Side-chain changes at the interface between a nanobody and an SGNH esterase

The starting design was a nanobody (VHH) modelled against an SGNH hydrolase-type esterase domain-containing protein from Eurotiales. It sat on a surface made largely of loops, which it met mainly through CDR2 and CDR3.

Target sequence: MPLKILCFGNSLTAGFRSYGIEPNHPYALALKEQVLSAELDPSTLGADDGQIEIDVEGQPGDLVNCPPGRFLERMKRRLDTKTYDWVIVLGGTNDLGYGSFTPDEIYTGLKTTWSQALTSSPTTKILALTVPECAYRSQKLDRNRDALNKLILEHKEDRFYTFDLKSAIPYHTMDEQRREQIWDDGLHFTDKGYDLMGEIIAVRLLEILTRSST

Starting nanobody: QVQLVESGGGLVQAGGSLRLACIASGRTDSLYVMAWFRQAPGKEREFVAAISLINGRTYYGESVKGRFTISRDNAKNTVYLQMNRLKPEDTAVYFCAARGKLFDASVAPENFDFWGQGTQVTVSS

The predicted pose of the binder on its target:
């Protein structure tokens, strides 16, 4: 049995770039490569054959808040067909940008989505990612993003883990030359940016897997 | 409130060049992307080129890549489309478009908030 991972979210999970002109380049590609390259024992990896199977479920433009979003529906659909060891969730970017949803409303929608995954099996785990920055700035957006990200990071539940993606790949404090390499349009990444995202998520996942084995 | 005014259209011989300009006015500080589209008679509006107003990155439709160049002036209020090696198939009304939304949108026409009136480009054989 391989380690089964679902990467779930919106455009940043799908690997959307170049306004859709170029093929998507999801972070799942680098995530898989990086975890495999660590050569963990099958028991530490949680995979009998030492293999990793990753499904990508990213829908550009979708919202965590349902309605009008379809986050919960898409999660239910994936879970109806397959059991996962890990579900990595990134959501809230579009809800924050929409402007009519509060951090608490978005957090409630995330909790509902996480609960679907956690109750789908007794062993399924969540890795919840914080919402990254974007080039657009307003005091309201920045405050709401920080409030949502705090709620995510402070959430405590069995089989629930977090990673502070926002801090790991900044926009406004990143060196300009590096920003040009990593960020595409000020909201989405380049192919190199999605590879970086996959690599740093892999570091977090490997940390969790190796801690659990002790 | 953003207004877009195109200029530079006209009649040109095949193999020739033309330079379109799009001047944006109003609350242009909220714009993230400016783009050119074109529409030939009986056809749907086609993406031509886009430029990010955040970082200057440019994007091209497959049919014009290598022949057309989108650029902007340093004041960020004017976007140009340099059209080289023009073909009769490039004959169309060319529209300037702009987008004030950053979030999750492709270069489909429905994702652009502001549009110019269009300028005719006719390429004769």

Residues are numbered sequentially along each chain, without an antibody numbering scheme. The nanobody's Val33, Phe47, Tyr59, Arg99 and Val107 gathered around target Tyr19 and Ile21, while its Asn55, Arg57 and Tyr59 made polar contacts centred on target Asp184. Its Tyr32, Ile54 and Leu102 covered the target stretch from Cys134 to Tyr136, and its Phe103 and Asp104 extended the CDR3 footprint.

Each round introduced mutations into the best nanobody so far, called the reference. All structures and outcomes came from computation, and none was measured experimentally.

Round 1 put threonine in place of Ile54 and isoleucine in place of Val107, and predicted binding was essentially unchanged. Thr54 only grazed target Ala135, where isoleucine had packed. Ile107 kept both the backbone hydrogen bond to target Tyr19 and the packing against target Tyr19 and Ile21, suggesting room for a slightly larger branched side chain. The starting design remained the reference.

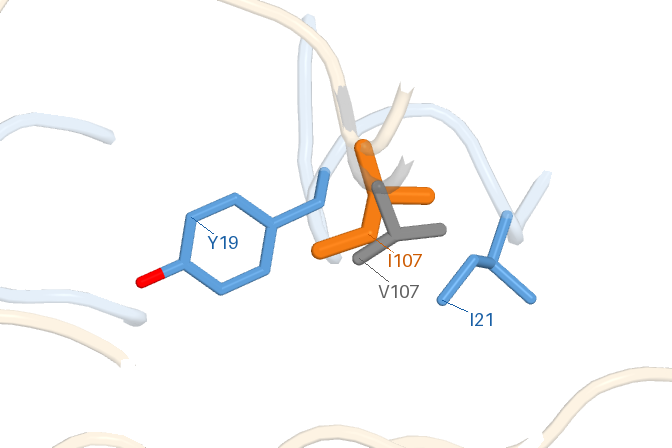
Isoleucine in place of Val107 beside target Tyr19 and Ile21, with the old side chain gray, the new one orange and target residues blue. In every panel, a dashed line is a polar contact in that particular model; the text counts only contacts that most of the models share.

In round 2, tyrosine in place of Arg57 and arginine in place of Asp104 brought a large predicted loss. Arg57 had formed salt bridges with target Glu180 and Asp184 and hydrogen bonds to the nearby backbone, while Asp104 had bonded to target Ser11 and Gly61. The mutant could not be placed reliably. Removing a positive charge from an acidic patch was a plausible cause, although either mutation could have contributed.

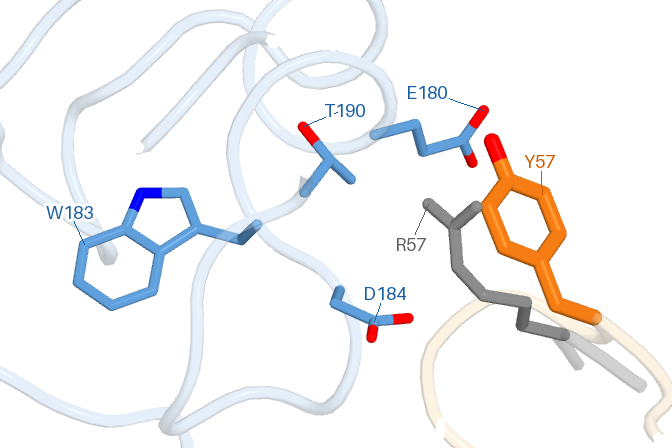
Tyrosine in place of Arg57, with target Glu180, Trp183 and Asp184.

With tyrosine in place of Ile54 and lysine in place of Asn55, the modelled interaction became weaker in round 3. Tyr54 still lay against target Ala135 and added a hydrogen bond to its backbone. Lys55, however, lost asparagine's bond to the backbone of target Asp184 and made only glancing contacts, so the shorter amide probably suited this spot better.

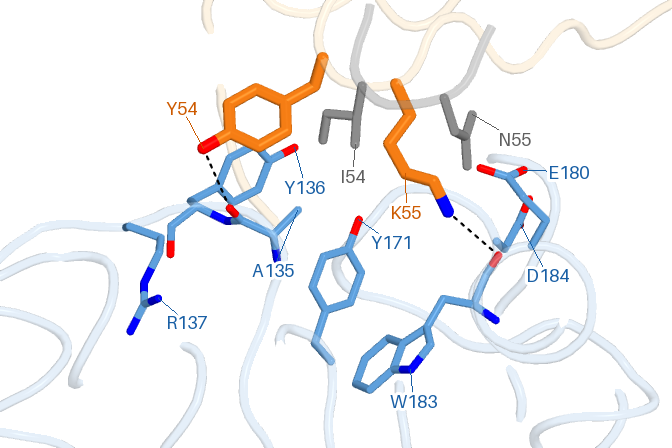
Tyrosine in place of Ile54 and lysine in place of Asn55, with target Ala135, Glu180 and Asp184.

Round 4 combined phenylalanine in place of Arg99, glycine in place of Leu102 and aspartate in place of Phe103, which were predicted to destabilize the complex. Phe99 retained contact with target Tyr19, but position 102 let go of target Cys134 and Tyr136, and position 103 of target Gly97 and Leu187. Nanobody Tyr32 and Val107 also lost packing, suggesting that the hydrophobic pair in CDR3 helped to seat other residues.

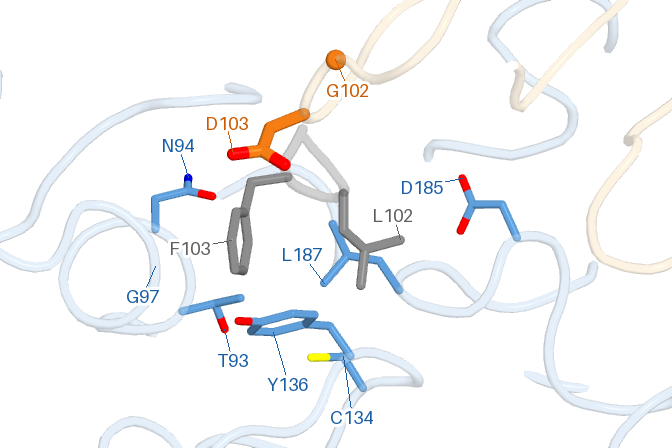
Aspartate in place of Phe103 and glycine in place of Leu102, with target Gly97, Cys134, Tyr136 and Leu187.

Phenylalanine in place of Leu102, tyrosine in place of Phe103 and threonine in place of Val107 gave a predicted loss in round 5. All three original residues had offered nonpolar surface to the target. Added bulk or polarity may have disturbed that fit, but there was no dependable structure to show how.

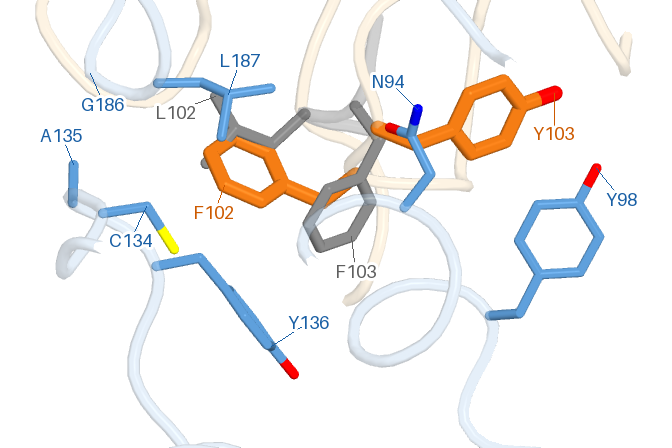
Phenylalanine in place of Leu102 and tyrosine in place of Phe103, with target Tyr98, Tyr136 and Leu187.

The round 6 variant, with aspartate in place of Asn55 and glutamate in place of Ser106, was predicted to bind far more weakly. Its orientation was uncertain. Ser106 had scarcely met the target, whereas Asn55 had bonded to the backbone of target Asp184. Aspartate lacks the amide's hydrogen-bond donor and might also have been repelled by this acidic region.

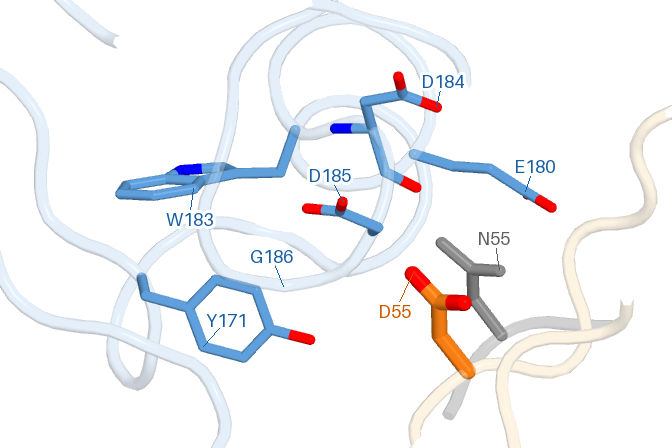
Aspartate in place of Asn55, with target Glu180, Asp184 and Asp185.

Round 7 introduced asparagine in place of Tyr32 and phenylalanine in place of Tyr59, and the modelled interaction weakened sharply. The mutations removed a ring that had rested on target Tyr136 and a hydroxyl suited to the hydrogen bond with target Asp184. No reliable arrangement emerged, and the two effects could not be separated.

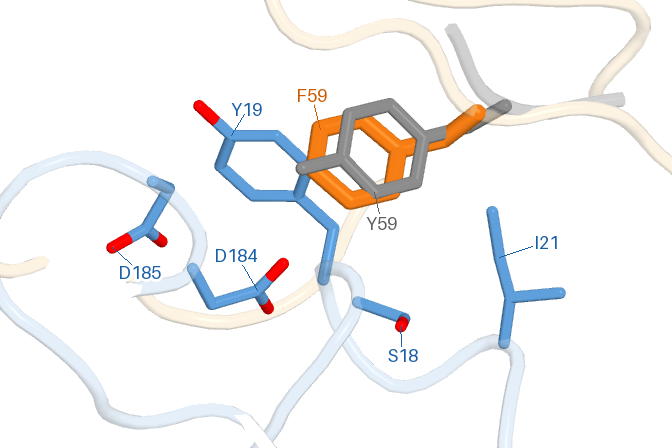
Phenylalanine in place of Tyr59, with target Ser18, Tyr19, Ile21 and Asp184.

In round 8, aspartate in place of Asn55 was paired with methionine in place of Ala105, for another large predicted loss. Ala105 had only brushed target Phe16 and Tyr19, and the new contacts could not be established. The shared result with round 6 cast suspicion on Asp55, although it was never tested alone.

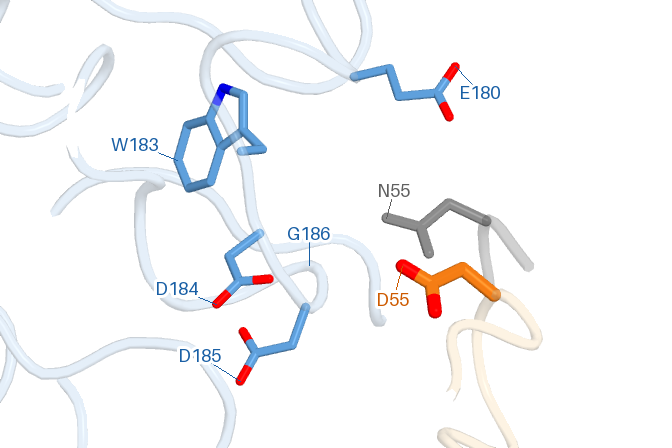
Aspartate in place of Asn55, with target Trp183, Asp184, Asp185 and Gly186.

Valine in place of Ile54 and threonine in place of Val107, in round 9, were predicted to destabilize the complex greatly. Valine shortened the side chain facing target Ala135, and threonine brought a hydroxyl to the nonpolar contact with target Tyr19 and Ile21. Without a trustworthy structure, so large a response to such modest changes remained unexplained.

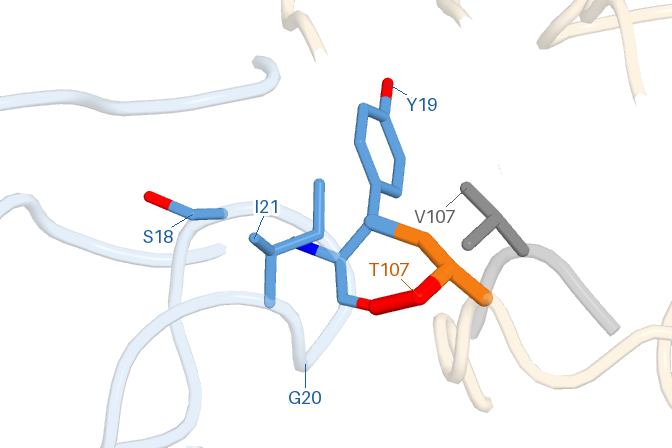
Threonine in place of Val107, with target Tyr19 and Ile21.

Round 10 put phenylalanine in place of Val33 and tryptophan in place of Phe103, and the nanobody was predicted to bind more weakly. Phe33 stayed against target Tyr19. Trp103 kept target Gly97 but exchanged target Leu187 for Tyr98, while nanobody Leu102 lost its packing against target Tyr136. The larger rings may have displaced CDR3.

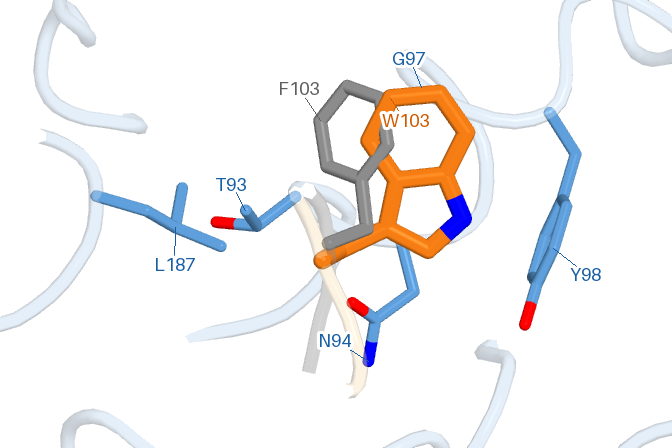
Tryptophan in place of Phe103, with target Gly97, Tyr98 and Leu187.

In round 11, arginine in place of Leu31 and tyrosine in place of Lys101 brought a predicted gain. Neither original residue had engaged the target consistently. Arg31 now lay against target Tyr136, as did nanobody Ile54, and Tyr101 hydrogen-bonded to the backbone of target Gly186 and Leu187. These additions apparently outweighed the loss of packing by Tyr32 and Leu102 on target Tyr136, and of the bond from Arg57 to the backbone of target Asp184. This variant replaced the starting design as the reference.

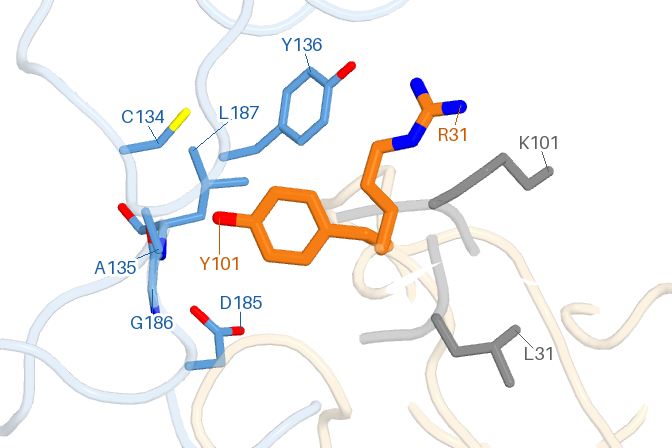
Tyrosine in place of Lys101 and arginine in place of Leu31, with target Tyr136, Gly186 and Leu187.

Round 12 introduced threonine in place of Ser52 and restored lysine in place of Tyr101, and the modelled interaction grew stronger. Thr52 preserved serine's hydrogen bond to target Tyr19 and added packing against target Asp185, presumably through its extra methyl group. Since Lys101 gave up tyrosine's hydrogen bonds, threonine seemed the likelier contributor, though it was not isolated. Both mutations passed into the reference.

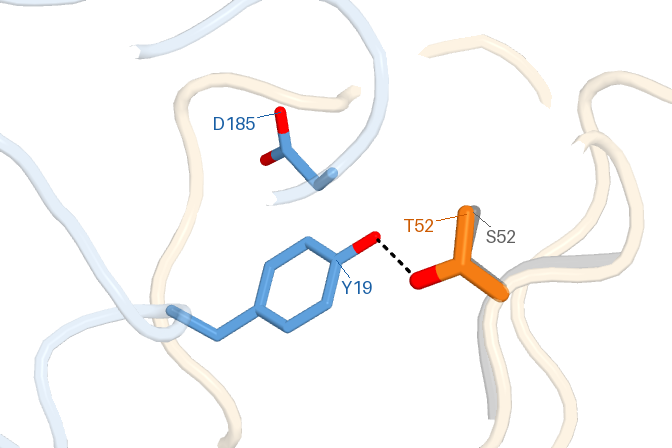
Threonine in place of Ser52, with target Tyr19 and Asp185.

With methionine in place of Arg31, tyrosine in place of Lys101 and glycine in place of Asp104, the round 13 variant was predicted to bind more tightly and became the reference. The contacts did not readily explain this. Neither Met31 nor Tyr101 held a steady contact, and Gly104 gave up hydrogen bonds that aspartate had been making to target Ser11, Gly61, Asn94 and His188. Nanobody Tyr32 did return to target Tyr136 as position 31 left it. Glycine may have eased the loop's turn or avoided the cost of burying a charge.

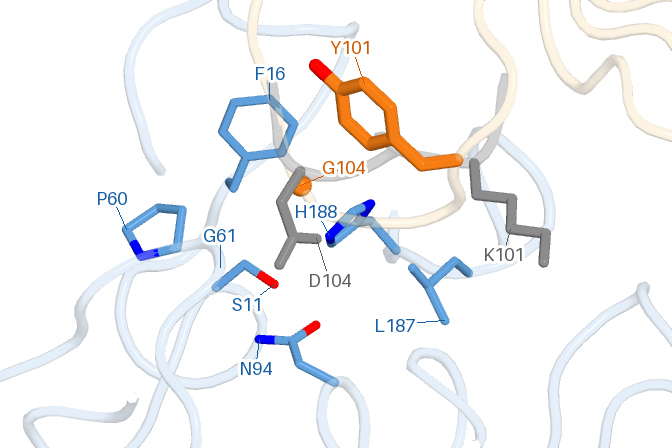
Glycine in place of Asp104 and tyrosine in place of Lys101, with target Ser11, Gly61, Asn94, Leu187 and His188.

Leucine in place of both Ala105 and Val107 produced a predicted loss in round 14. Leu105 remained as marginal a contact as alanine. Leu107 still packed against target Tyr19 and Ile21 but lost the backbone hydrogen bond to the former. Because isoleucine had preserved that bond, side-chain shape may have mattered more than size.

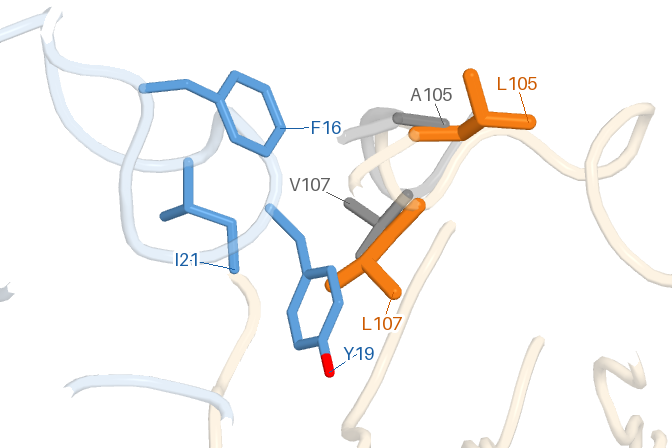
Leucine in place of Val107 and Ala105, with target Phe16, Tyr19 and Ile21.

Round 15 combined isoleucine in place of Arg57, serine in place of Arg99 and glutamate in place of Ser106, and the modelled interaction became much weaker. In the reference, Arg99 and Ser106 were peripheral, but Arg57 formed a salt bridge with target Asp184 and bonded to the backbone of target Glu180 and Trp183. The mutant's placement was unresolved, but an isoleucine side chain could supply none of these bonds, and the more negative overall charge probably suited the acidic patch poorly.

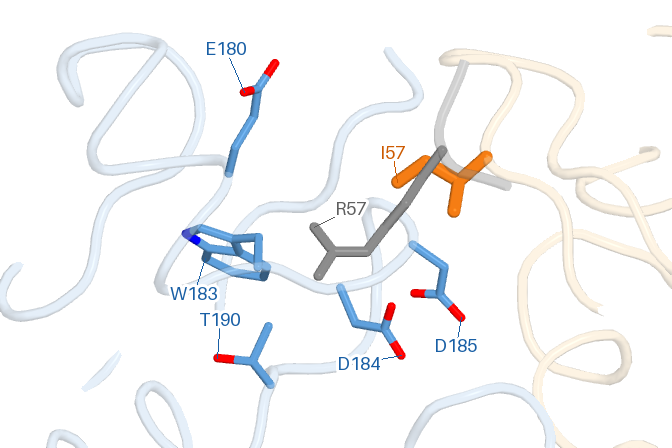
Isoleucine in place of Arg57, with target Glu180, Trp183 and Asp184.

In round 16, valine in place of Ile54, glutamate in place of Tyr59 and asparagine in place of Ser106 were predicted to destabilize the complex severely. Val54 no longer reached target Tyr136, and Asn106 made only slight contact. Glu59 kept target Tyr19 and Ile21 but lost target Ser18 and Asp184, possibly through repulsion by the latter. Nanobody Thr52 lost packing, and Asn55 and Arg57 lost bonds to the target backbone. New contacts from Tyr32 and Arg57 to target Asp185, and from Arg57 to target Tyr19, evidently did not compensate.

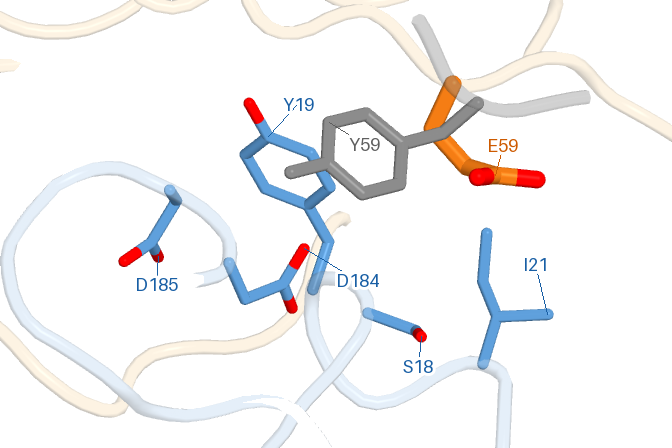
Glutamate in place of Tyr59, with target Ser18, Tyr19, Ile21 and Asp184.

Histidine in place of Asn55 and alanine in place of Arg99 led to a large predicted loss in round 17, with no reliable placement on the target. The histidine ring may have been unable to reproduce asparagine's bond to the backbone of target Asp184. Arg99 had merely skimmed target Tyr19, but a role in shaping CDR3 could not be excluded.

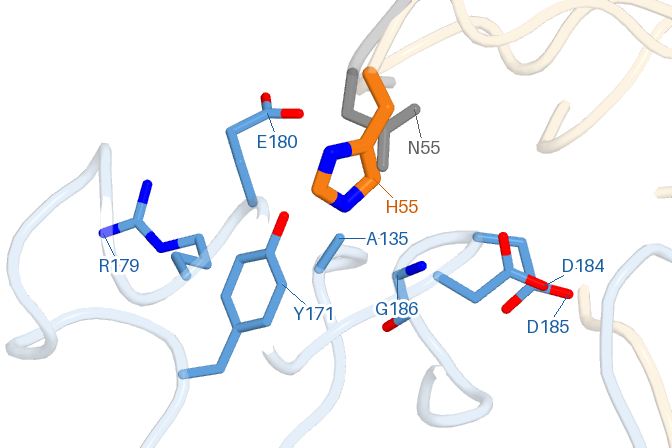
Histidine in place of Asn55, with target Tyr171, Glu180 and Asp184.

The best design overall came from round 13 and was predicted to bind far more tightly than the start. It carried methionine in place of Leu31, threonine in place of Ser52, tyrosine in place of Lys101 and glycine in place of Asp104.

Final nanobody: QVQLVESGGGLVQAGGSLRLACIASGRTDSMYVMAWFRQAPGKEREFVAAITLINGRTYYGESVKGRFTISRDNAKNTVYLQMNRLKPEDTAVYFCAARGYLFGASVAPENFDFWGQGTQVTVSS

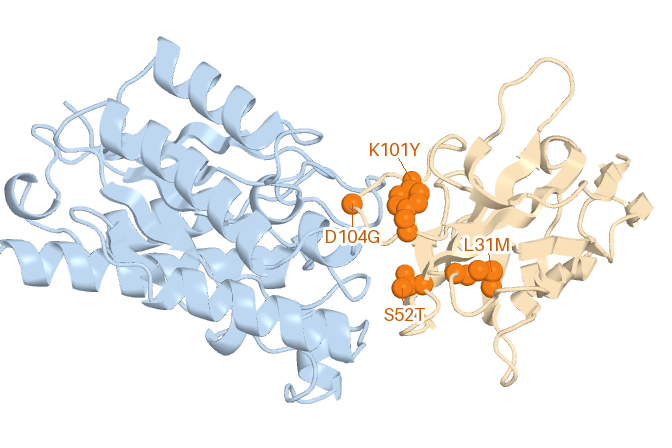
The whole final complex, with the target pale blue, the nanobody pale orange and the side chains that differ from the start as orange spheres.

Taken together, the predictions favored a binder that met the acidic region around target Asp184 with a short neutral amide at position 55, arginine at 57 and tyrosine at 59. Around target Tyr19 and Ile21, they favored threonine at 52 and nonpolar packing from Val33, Phe47 and a valine or isoleucine at 107 that preserved the backbone hydrogen bond. The binder's Tyr32, Ile54 and Leu102 supplied hydrophobic cover for target Tyr136, and its Phe103 ended against target Asn94 and Tyr98, whereas the hydrogen bonds of its Asp104 were dispensable. Since mutations always came in groups, individual preferences remained inferences. With that caution, the predictions argued against acidic residues at binder positions 55 and 59, any of the tested replacements of Asn55 or Arg57, valine at 54, threonine or leucine at 107, and either stripping or enlarging the hydrophobic pair at 102 and 103.